Interviewer: The site features a phenylalanine in a loop near the end of the target, UPF0235 protein ENJ84_07720 from bacteria. The binder is a nanobody.

The target sequence: MEKHYEWIGNDLVLKIRTVPRASRDHVGQLVGDRIKIHITAPPVEGKANKYLRKFLSKQFKVAPSNITLLSGETHRDKRLKIPAPQKIPEPFFIQKHH

The starting nanobody: QVKLEESGGGSVQTGGSLRLTCAASGRTSSIYVTGWFRQAPGKEREFVSGITSSGRILGYADSVKGRFTISRDNAKNTVDLQMNSLKPEDTAIYYCAAMAADDDYDPGGAVFYWGQGTQVTVSS

Structure prediction before any mutation:
């Protein structure tokens, strides 16, 4: 419950809160069991998920199409699955899976 | 701005103990998570442990579970890593790192900071 991530096999599941219209894409503050992800998505309905996938793709070195939105399609609070990430960026404070 | 300074590194024999301290200065009230990473020669930097400003532990690397303990002292603005039952494979540069709130342009935003690193050497 208190972690913003869990491993299911080699797949990383993240619990995030999306913050659009940011000045830059970046990892934000940890709030409860969610980590804020700031994205520069314009204030156009439906754009946030595309920008989010692009940001996470670059961070974890996986293709954006492979990142699965498990919940929160239209809500700021989302769960995403990142299959077998090639990189675990340090600002996420995620224990590497073995 | 936040500055992180590690101390407590050094040389110890297998089975020994060391206590690393990460001292924060500057806008320390903005820090919401602090942790330790380590990098052994020829290896990628790895997460060791992390702790939130409220004292919640974010995990331990499997290789250190049961031997290392992370803790914080809010009055001193320090985060410690107590390392017991040290093994030669624990030899690495240990880096303190922190995420600090940066609300000026993006409410809820953050900036990541590194310390300079401190060497830990465990001999057999």
């Amino acid at each position: 419950m208190e972690k913003h991530y869990e491993w299911i096999g080699n797949d990383l599941v993240l619990k995030i809160r999306t913050v659009p219209r940011a000045s830059r894409d970046h990892v934000g503050q940890l709030v409860g069991d969610r980590i804020k992800i700031h994205i520069t998505a314009p204030p156009v309905e439906g754009k946030a998920n595309k920008y989010l996938r692009k940001f996470l793709s670059k961070q974890f070195k996986v293709a954006p199409s492979n990142i699965t939105l498990l919940s929160g399609e239209t809500h700021r609070d989302k769960r995403l699955k990142i299959p077998a990430p090639q990189k675990i960026p340090e600002p996420f404070f995620i224990q590497k899976h073995h | 701005q936040v500055k992180l300074e590690e101390s407590g590194g050094g040389s110890v024999q297998t089975g020994g103990s060391l206590r690393l301290t990460c001292a924060a200065s500057g806008r320390t009230s903005s820090i919401y998570v602090t942790g330790w990473f380590r990098q052994a020669p020829g290896k990628e930097r790895e997460f060791v442990s992390g702790i939130t400003s409220s004292g919640r532990i974010l995990g331990y690397a499997d290789s250190v579970k049961g031997r290392f303990t992370i803790s914080r002292d809010n009055a001193k603005n320090t985060v410690d890593l107590q390392m017991n039952s040290l093994k030669p494979e624990d030899t690495a540069i240990y880096y303190c790192a922190a995420m600090a709130a940066d609300d000026d342009y993006d409410p809820g935003g953050a900036v990541f900071y590194w310390g300079q690193g401190t060497q830990v050497t465990v001999s057999s």

How do they meet?

Designer: That residue, target Phe93, lies against the binder's framework, CDR1 and CDR3, while CDR3 also runs along the target from Ala22 to Gln29. All structures and outcomes here are computed, with nothing measured in a laboratory. Numbering is sequential along each chain rather than by antibody convention. Mutations are always in the binder, and the residues they contact are the target's.

Interviewer: The first candidate changes tyrosine 32 to valine in CDR1 and glycine 109 to proline in CDR3. What happens?

Designer: Tyr32 hydrogen-bonds to the target's Gly28 backbone and rests on Gln29 and Leu30, while Gly109's backbone bonds to Gln29 and His38. The candidate ranks worse than the start. Val32 only grazes the target, and Pro109 shifts onto Arg24 and His26. Proline lacks a backbone NH, which may matter, but either mutation could be responsible.

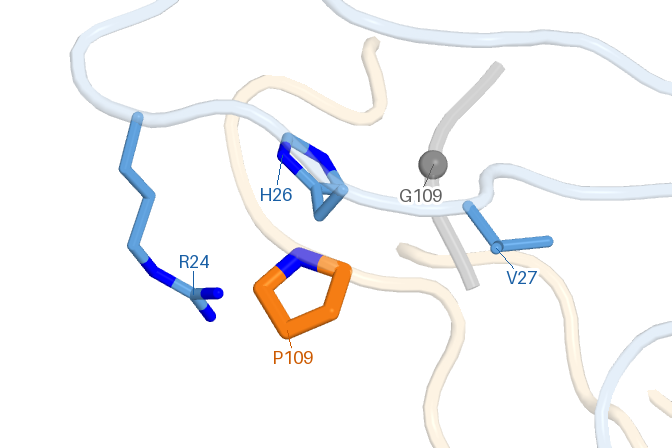
Glycine 109 to proline near Arg24 and His26, with the old side chain gray, the new one orange and target residues blue. Dashes in these pictures mark polar contacts in a single prediction; a bond that most other predictions lack is treated as absent in the text.

Interviewer: What about alanine 97 to methionine with tyrosine 105 to serine?

Designer: These CDR3 residues brush target Phe93 and Ser23, respectively. The pair scores far below the start, with no reliable binding arrangement predicted. Methionine may crowd Phe93.

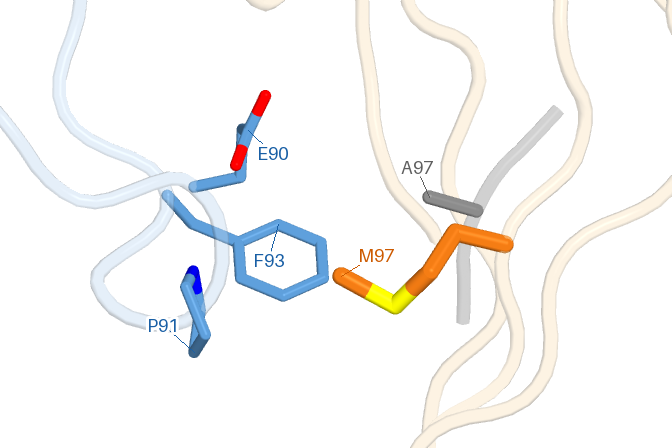
Alanine 97 to methionine near Glu90, Pro91 and Phe93.

Interviewer: And threonine 34 to phenylalanine with alanine 110 to tryptophan?

Designer: Thr34 in CDR1 grazes target Phe93, and Ala110 in CDR3 sits against Gly28. This is a much poorer predicted binder, and its placement is uncertain. Either ring could be too bulky.

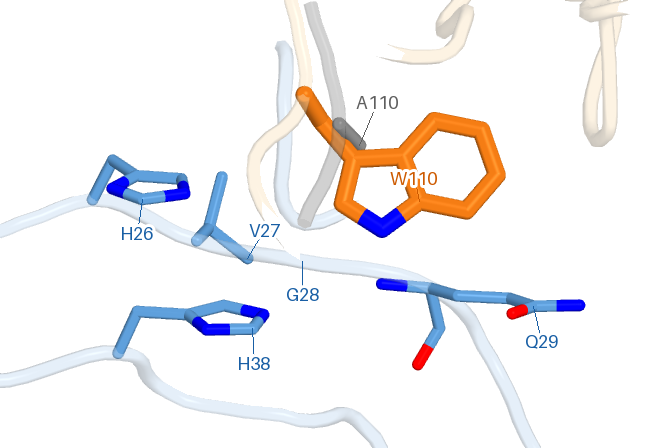
Alanine 110 to tryptophan near Val27, Gly28 and Gln29.

Interviewer: How about glycine 35 to phenylalanine with leucine 58 to phenylalanine?

Designer: Gly35 in CDR1 lies at the edge of target Phe93, and Leu58 in CDR2 leans on Leu30. The candidate ranks far worse and finds no convincing fit. A glycine's place may have no room for a ring.

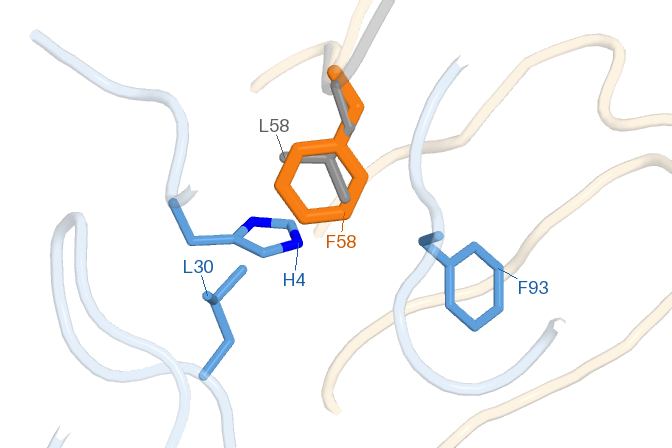
Leucine 58 to phenylalanine near His4, Leu30 and Phe93, overlaid on the earlier pose.

Interviewer: Suppose we change alanine 97 to valine and aspartate 103 to leucine.

Designer: Ala97 skims target Phe93, and Asp103 in CDR3 hydrogen-bonds to Gln29. Together the mutations are predicted to destabilize the complex greatly, leaving its geometry unresolved. Leucine cannot make that side-chain bond, and branched valine may be cramped.

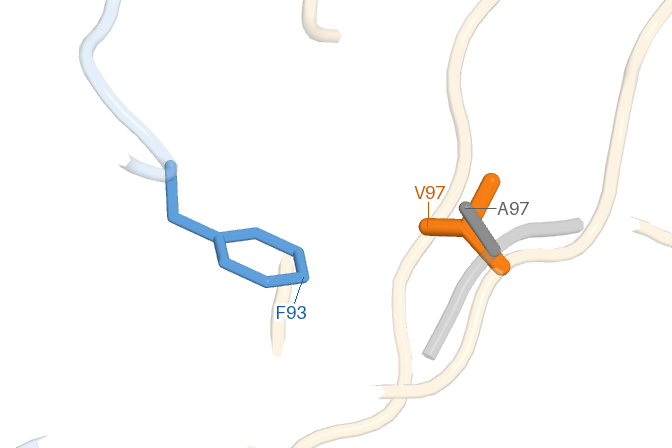
Alanine 97 to valine beside Phe93.

Interviewer: What does tyrosine 32 to aspartate do alongside phenylalanine 112 to tyrosine?

Designer: Tyr32 meets target Gly28 through Leu30, and Phe112 in CDR3 covers Glu90, Pro91 and Phe93. The result scores below the start. Asp32 bonds to Gln29 and Tyr112 to the Pro91 backbone, but binder Met99 loses Pro91, and Ala101 and Asp103 lose Gln29. The new hydrogen bonds may not repay the cost of shedding water.

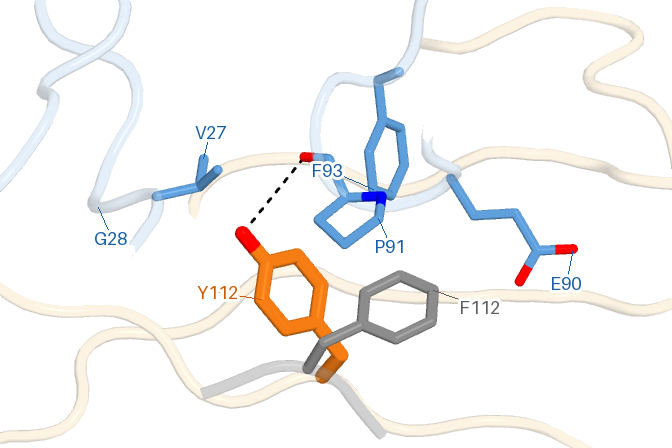
Phenylalanine 112 to tyrosine near Glu90, Pro91 and Phe93.

Interviewer: And alanine 110 to leucine by itself?

Designer: Ala110's methyl group rests on target Gly28. The candidate ranks far worse, with no dependable placement. Since this mutation stands alone, it suggests that the space over the glycine accepts only a small side chain.

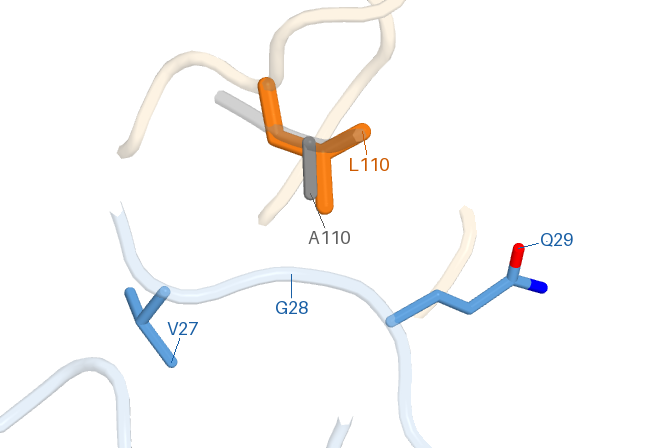
Alanine 110 to leucine near Val27, Gly28 and Gln29.

Interviewer: What follows from arginine 56 to valine with tyrosine 105 to phenylalanine?

Designer: Arg56 in CDR2 forms a salt bridge with target Glu2 and bonds to the backbones of Glu2 and Gly32, while Tyr105 brushes Ser23. The pair ranks better and becomes the best design so far. Val56 settles on Met1, binder Leu58 gains Lys3 and His4, and Phe105 still only brushes Ser23. Gly109 loses its bond to His38. Nonpolar contact may suit the target's N-terminus better than a salt bridge, though neither mutation is isolated.

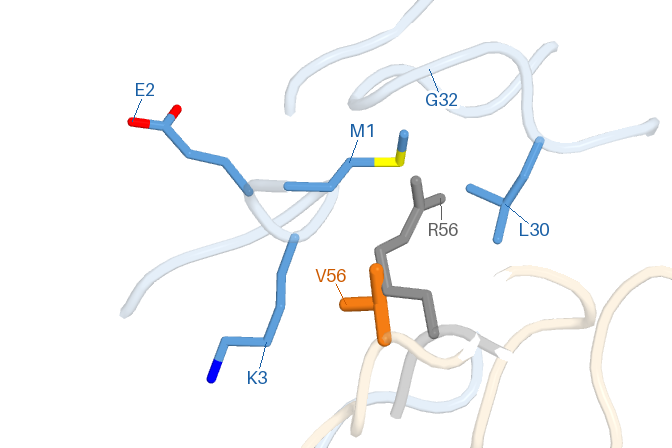
Arginine 56 to valine near Met1, Glu2 and Lys3.

Interviewer: From that design, what about glycine 35 to threonine and proline 107 to threonine?

Designer: Gly35 is just within reach of target Phe93, and Pro107 in CDR3 of Val19 and His38. This is a far poorer predicted binder, without a trustworthy arrangement. Added bulk at 35 or an altered loop shape could be the cause.

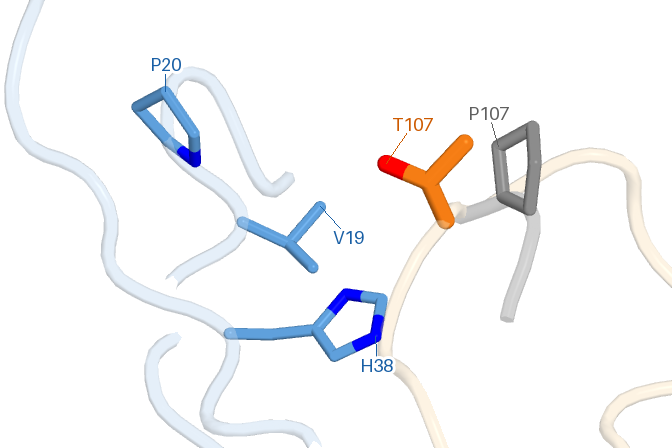
Proline 107 to threonine near Val19, Pro20 and His38, overlaid on the earlier pose.

Interviewer: And glycine 109 to glutamine with alanine 110 to lysine?

Designer: Gly109's backbone bonds to target Gln29, and Ala110 lies on Gly28. The candidate scores far below the best design so far. Gln109 only skims Arg24, Lys110 finds no lasting partner, and binder Ala101 and Asp103 let go of Gln29. Long side chains probably push the loop off this strand.

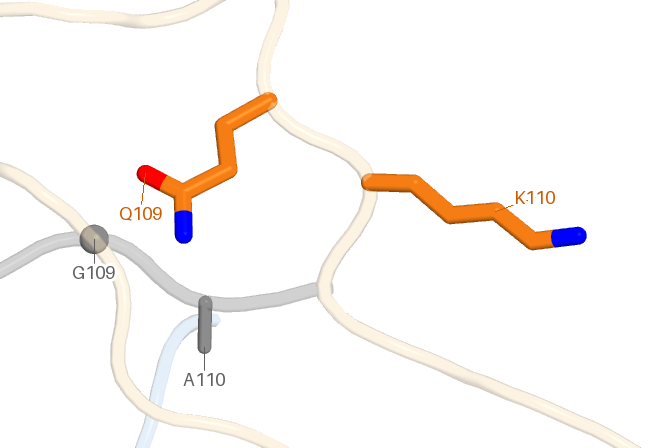
Glycine 109 to glutamine and alanine 110 to lysine, with no target residue close enough to draw.

Interviewer: How does methionine 99 to glutamine fare?

Designer: Met99 in CDR3 nestles among target Val27, Pro91 and Phe93. The mutation is predicted to destabilize the complex. Gln99 keeps Phe93 and bonds to the Gly28 and Leu30 backbones, but gives up Val27 and Pro91. This greasy hollow seems to prefer a nonpolar side chain.

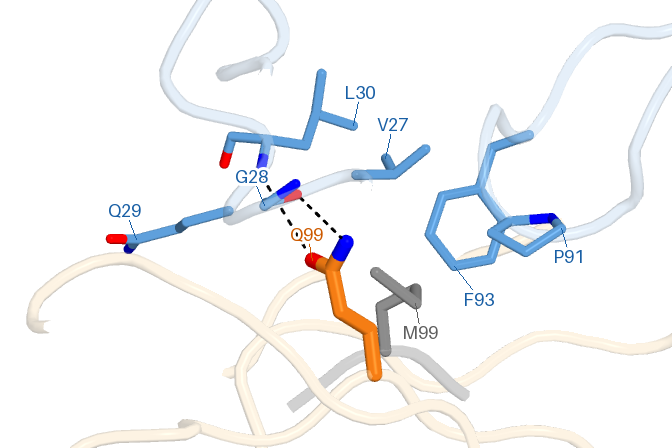
Methionine 99 to glutamine among Val27, Gly28, Leu30, Pro91 and Phe93.

Interviewer: What of glycine 35 to leucine with alanine 97 to valine?

Designer: Both original residues lightly touch target Phe93. The pair ranks far worse, and no clear binding mode emerges. Every enlargement at either position has accompanied a large drop, suggesting that the ring needs this space, although each came with another mutation.

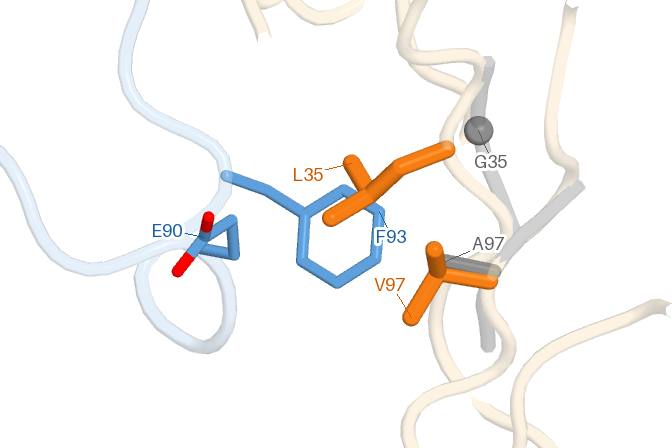
Glycine 35 to leucine and alanine 97 to valine near Glu90 and Phe93, overlaid on the earlier pose.

Interviewer: And tyrosine 32 to glycine alone?

Designer: That removes the ring lying on target Gln29 and Leu30 and its bond to Gly28. The candidate is a better predicted binder and is now the best design so far. Gly32 hardly meets Gln29, but binder Ser30's backbone and Met99 now engage it, while Ala101 and Asp103 release it and Met99 leaves Phe93. Glycine may let CDR1 settle differently, a freedom that valine and aspartate would not offer.

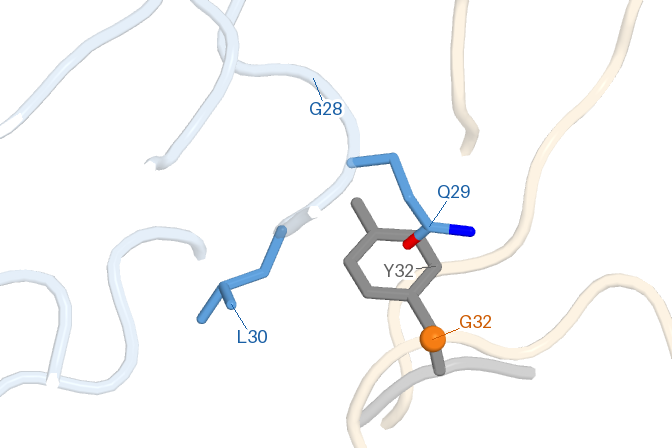
Tyrosine 32 to glycine near Gly28, Gln29 and Leu30.

Interviewer: Building on that, what does phenylalanine 105 to glutamate do?

Designer: Phe105 now rests against target Arg24. The candidate ranks about the same, so the mutation is not kept. Glu105 makes a salt bridge with Arg24 and a hydrogen bond to Ser23, while binder Asp106 loses His26. Competition from water may cancel the benefit of the charge pair.

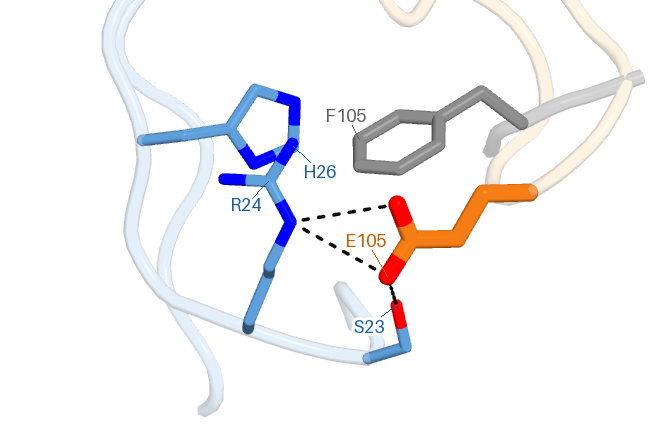
Phenylalanine 105 to glutamate near Ser23, Arg24 and His26.

Interviewer: And proline 107 to glutamine?

Designer: Pro107 makes only glancing contact with target His38. This scores level with the best design so far, which stays. Gln107 is just as peripheral, and binder Asp106 again loses His26. Proline appears dispensable, which casts more suspicion on position 35 in the earlier threonine pair.

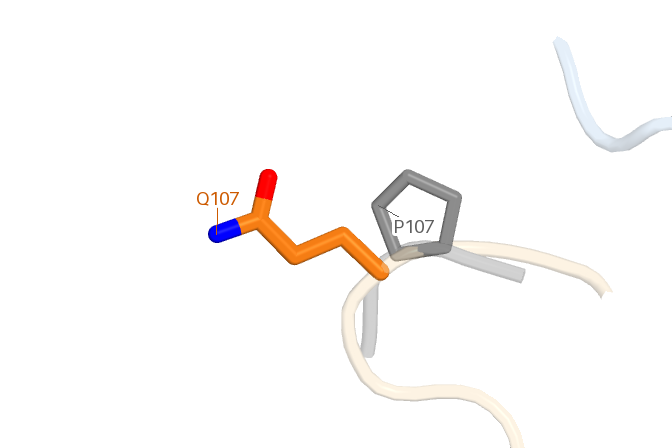
Proline 107 to glutamine, with no target residue close enough to draw.

Interviewer: What happens with valine 33 to isoleucine and phenylalanine 112 to valine?

Designer: Val33 in CDR1 touches target Leu30 and Phe93, and Phe112 spans Glu90, Pro91 and Phe93. The pair is predicted to stabilize the complex, making it the best design so far. Ile33 keeps the same partners, Val112 keeps Pro91 and Phe93, and binder Ala97 and Met99 close in on Phe93. Hydrogen bonds from binder Ser30 to Gln29, and from Tyr60 and Asp62 to Gln95, disappear. Redistributing bulk may seat the target's ring more snugly, but the credit cannot be divided.

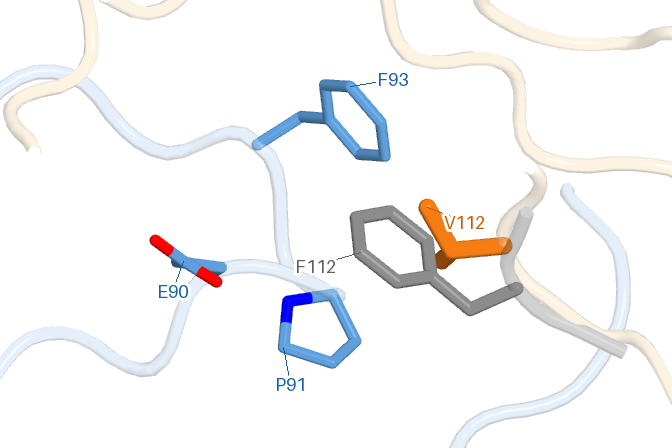
Phenylalanine 112 to valine near Glu90, Pro91 and Phe93.

Interviewer: From there, how about aspartate 106 to leucine with glycine 109 to threonine?

Designer: Asp106 in CDR3 lies against target Ala22, Ser23 and His26, bonding to Ser23's side chain and backbone. Gly109's backbone bonds to Gln29. The candidate ranks worse. Leu106 holds no persistent contact, and Thr109 merely grazes His26 and His38. Losing those hydrogen bonds probably loosens CDR3.

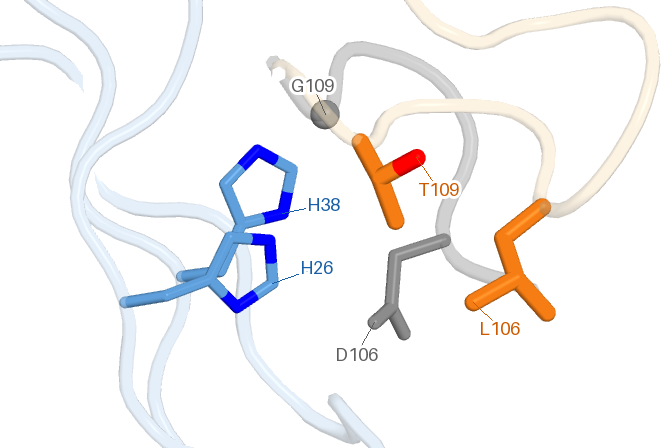
Aspartate 106 to leucine and glycine 109 to threonine near His26 and His38, with the old binder overlaid on the new pose.

Interviewer: And glycine 59 to alanine with glycine 108 to threonine?

Designer: Gly59 in CDR2 skims target Tyr5 and Gln95. Gly108 in CDR3 bonds backbone to backbone with Gln29 and also bonds to His38. The pair is a much poorer predicted binder. Ala59 gains contact with Gln95, but Thr108 makes neither bond. The loop may need a shape that only glycine adopts easily.

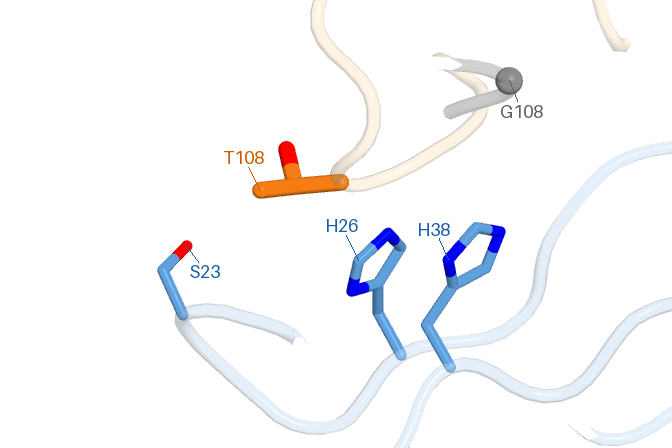
Glycine 108 to threonine near Ser23, His26 and His38, with the old binder overlaid on the new pose.

Interviewer: What about aspartate 102 to histidine with aspartate 106 to threonine?

Designer: Asp102 in CDR3 brushes target Gln29, and Asp106 grips Ser23. The candidate scores below the best design so far. His102 has no steady partner, and Thr106 only skirts Ser23 and His26. Threonine's hydroxyl seems a poor stand-in for the carboxylate, though His102 may contribute.

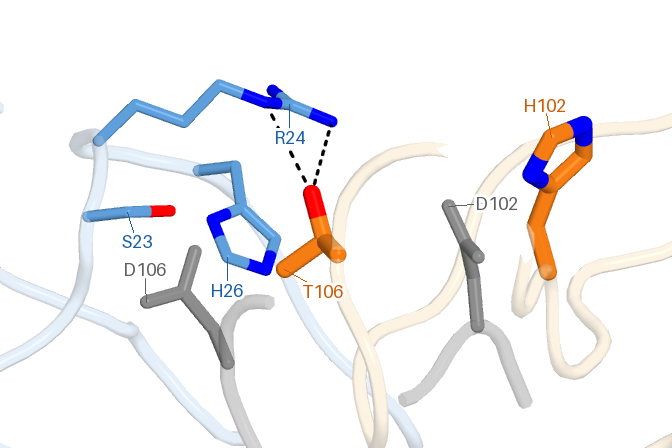
Aspartate 106 to threonine and aspartate 102 to histidine near Ser23, Arg24 and His26, with the old binder overlaid on the new pose.

Interviewer: Which design comes out best overall?

Designer: The one combining tyrosine 32 to glycine, valine 33 to isoleucine, arginine 56 to valine, tyrosine 105 to phenylalanine and phenylalanine 112 to valine. It ranks far better than the start, and its interface is predicted with confidence.

Its sequence is: QVKLEESGGGSVQTGGSLRLTCAASGRTSSIGITGWFRQAPGKEREFVSGITSSGVILGYADSVKGRFTISRDNAKNTVDLQMNSLKPEDTAIYYCAAMAADDDFDPGGAVVYWGQGTQVTVSS

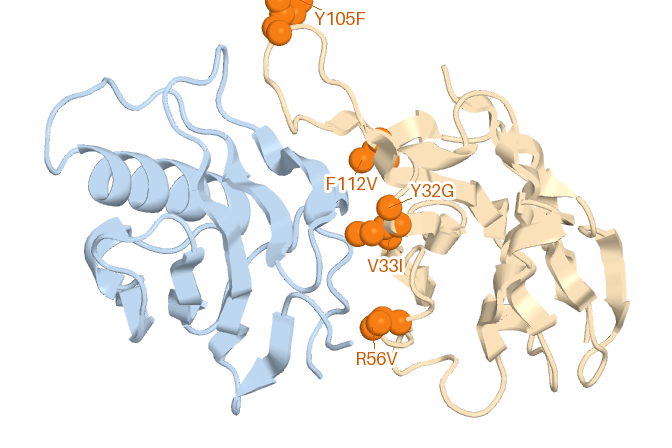
The final complex, with the target pale blue, the binder pale orange and the mutated side chains as orange spheres.

Interviewer: So what does this target want from a binder?

Designer: The predictions favor a close nonpolar cradle for target Phe93, built from binder Ile33, Phe37, Phe47, Met99 and Val112, with small residues at 35 and 97. Beside it, binder Arg45 pairs with target Glu90.

Along the target's Gly28 and Gln29, they favor a slim CDR3, with glycines at 108 and 109 making backbone hydrogen bonds and alanine at 110. Binder Asp106 anchors that loop to target Ser23. Glycine suits position 32, Val56 and Leu58 cover the target's N-terminus, and positions 105 and 107 appear tolerant.

The things to avoid are added bulk at 35, 97 or 108 through 110, a polar replacement for Met99, and loss of the carboxylate at 106. Only the lessons at 32, 99, 105, 107 and 110 rest on single mutations. Overall, the predictions favor a close fit over extra hydrogen bonds or salt bridges.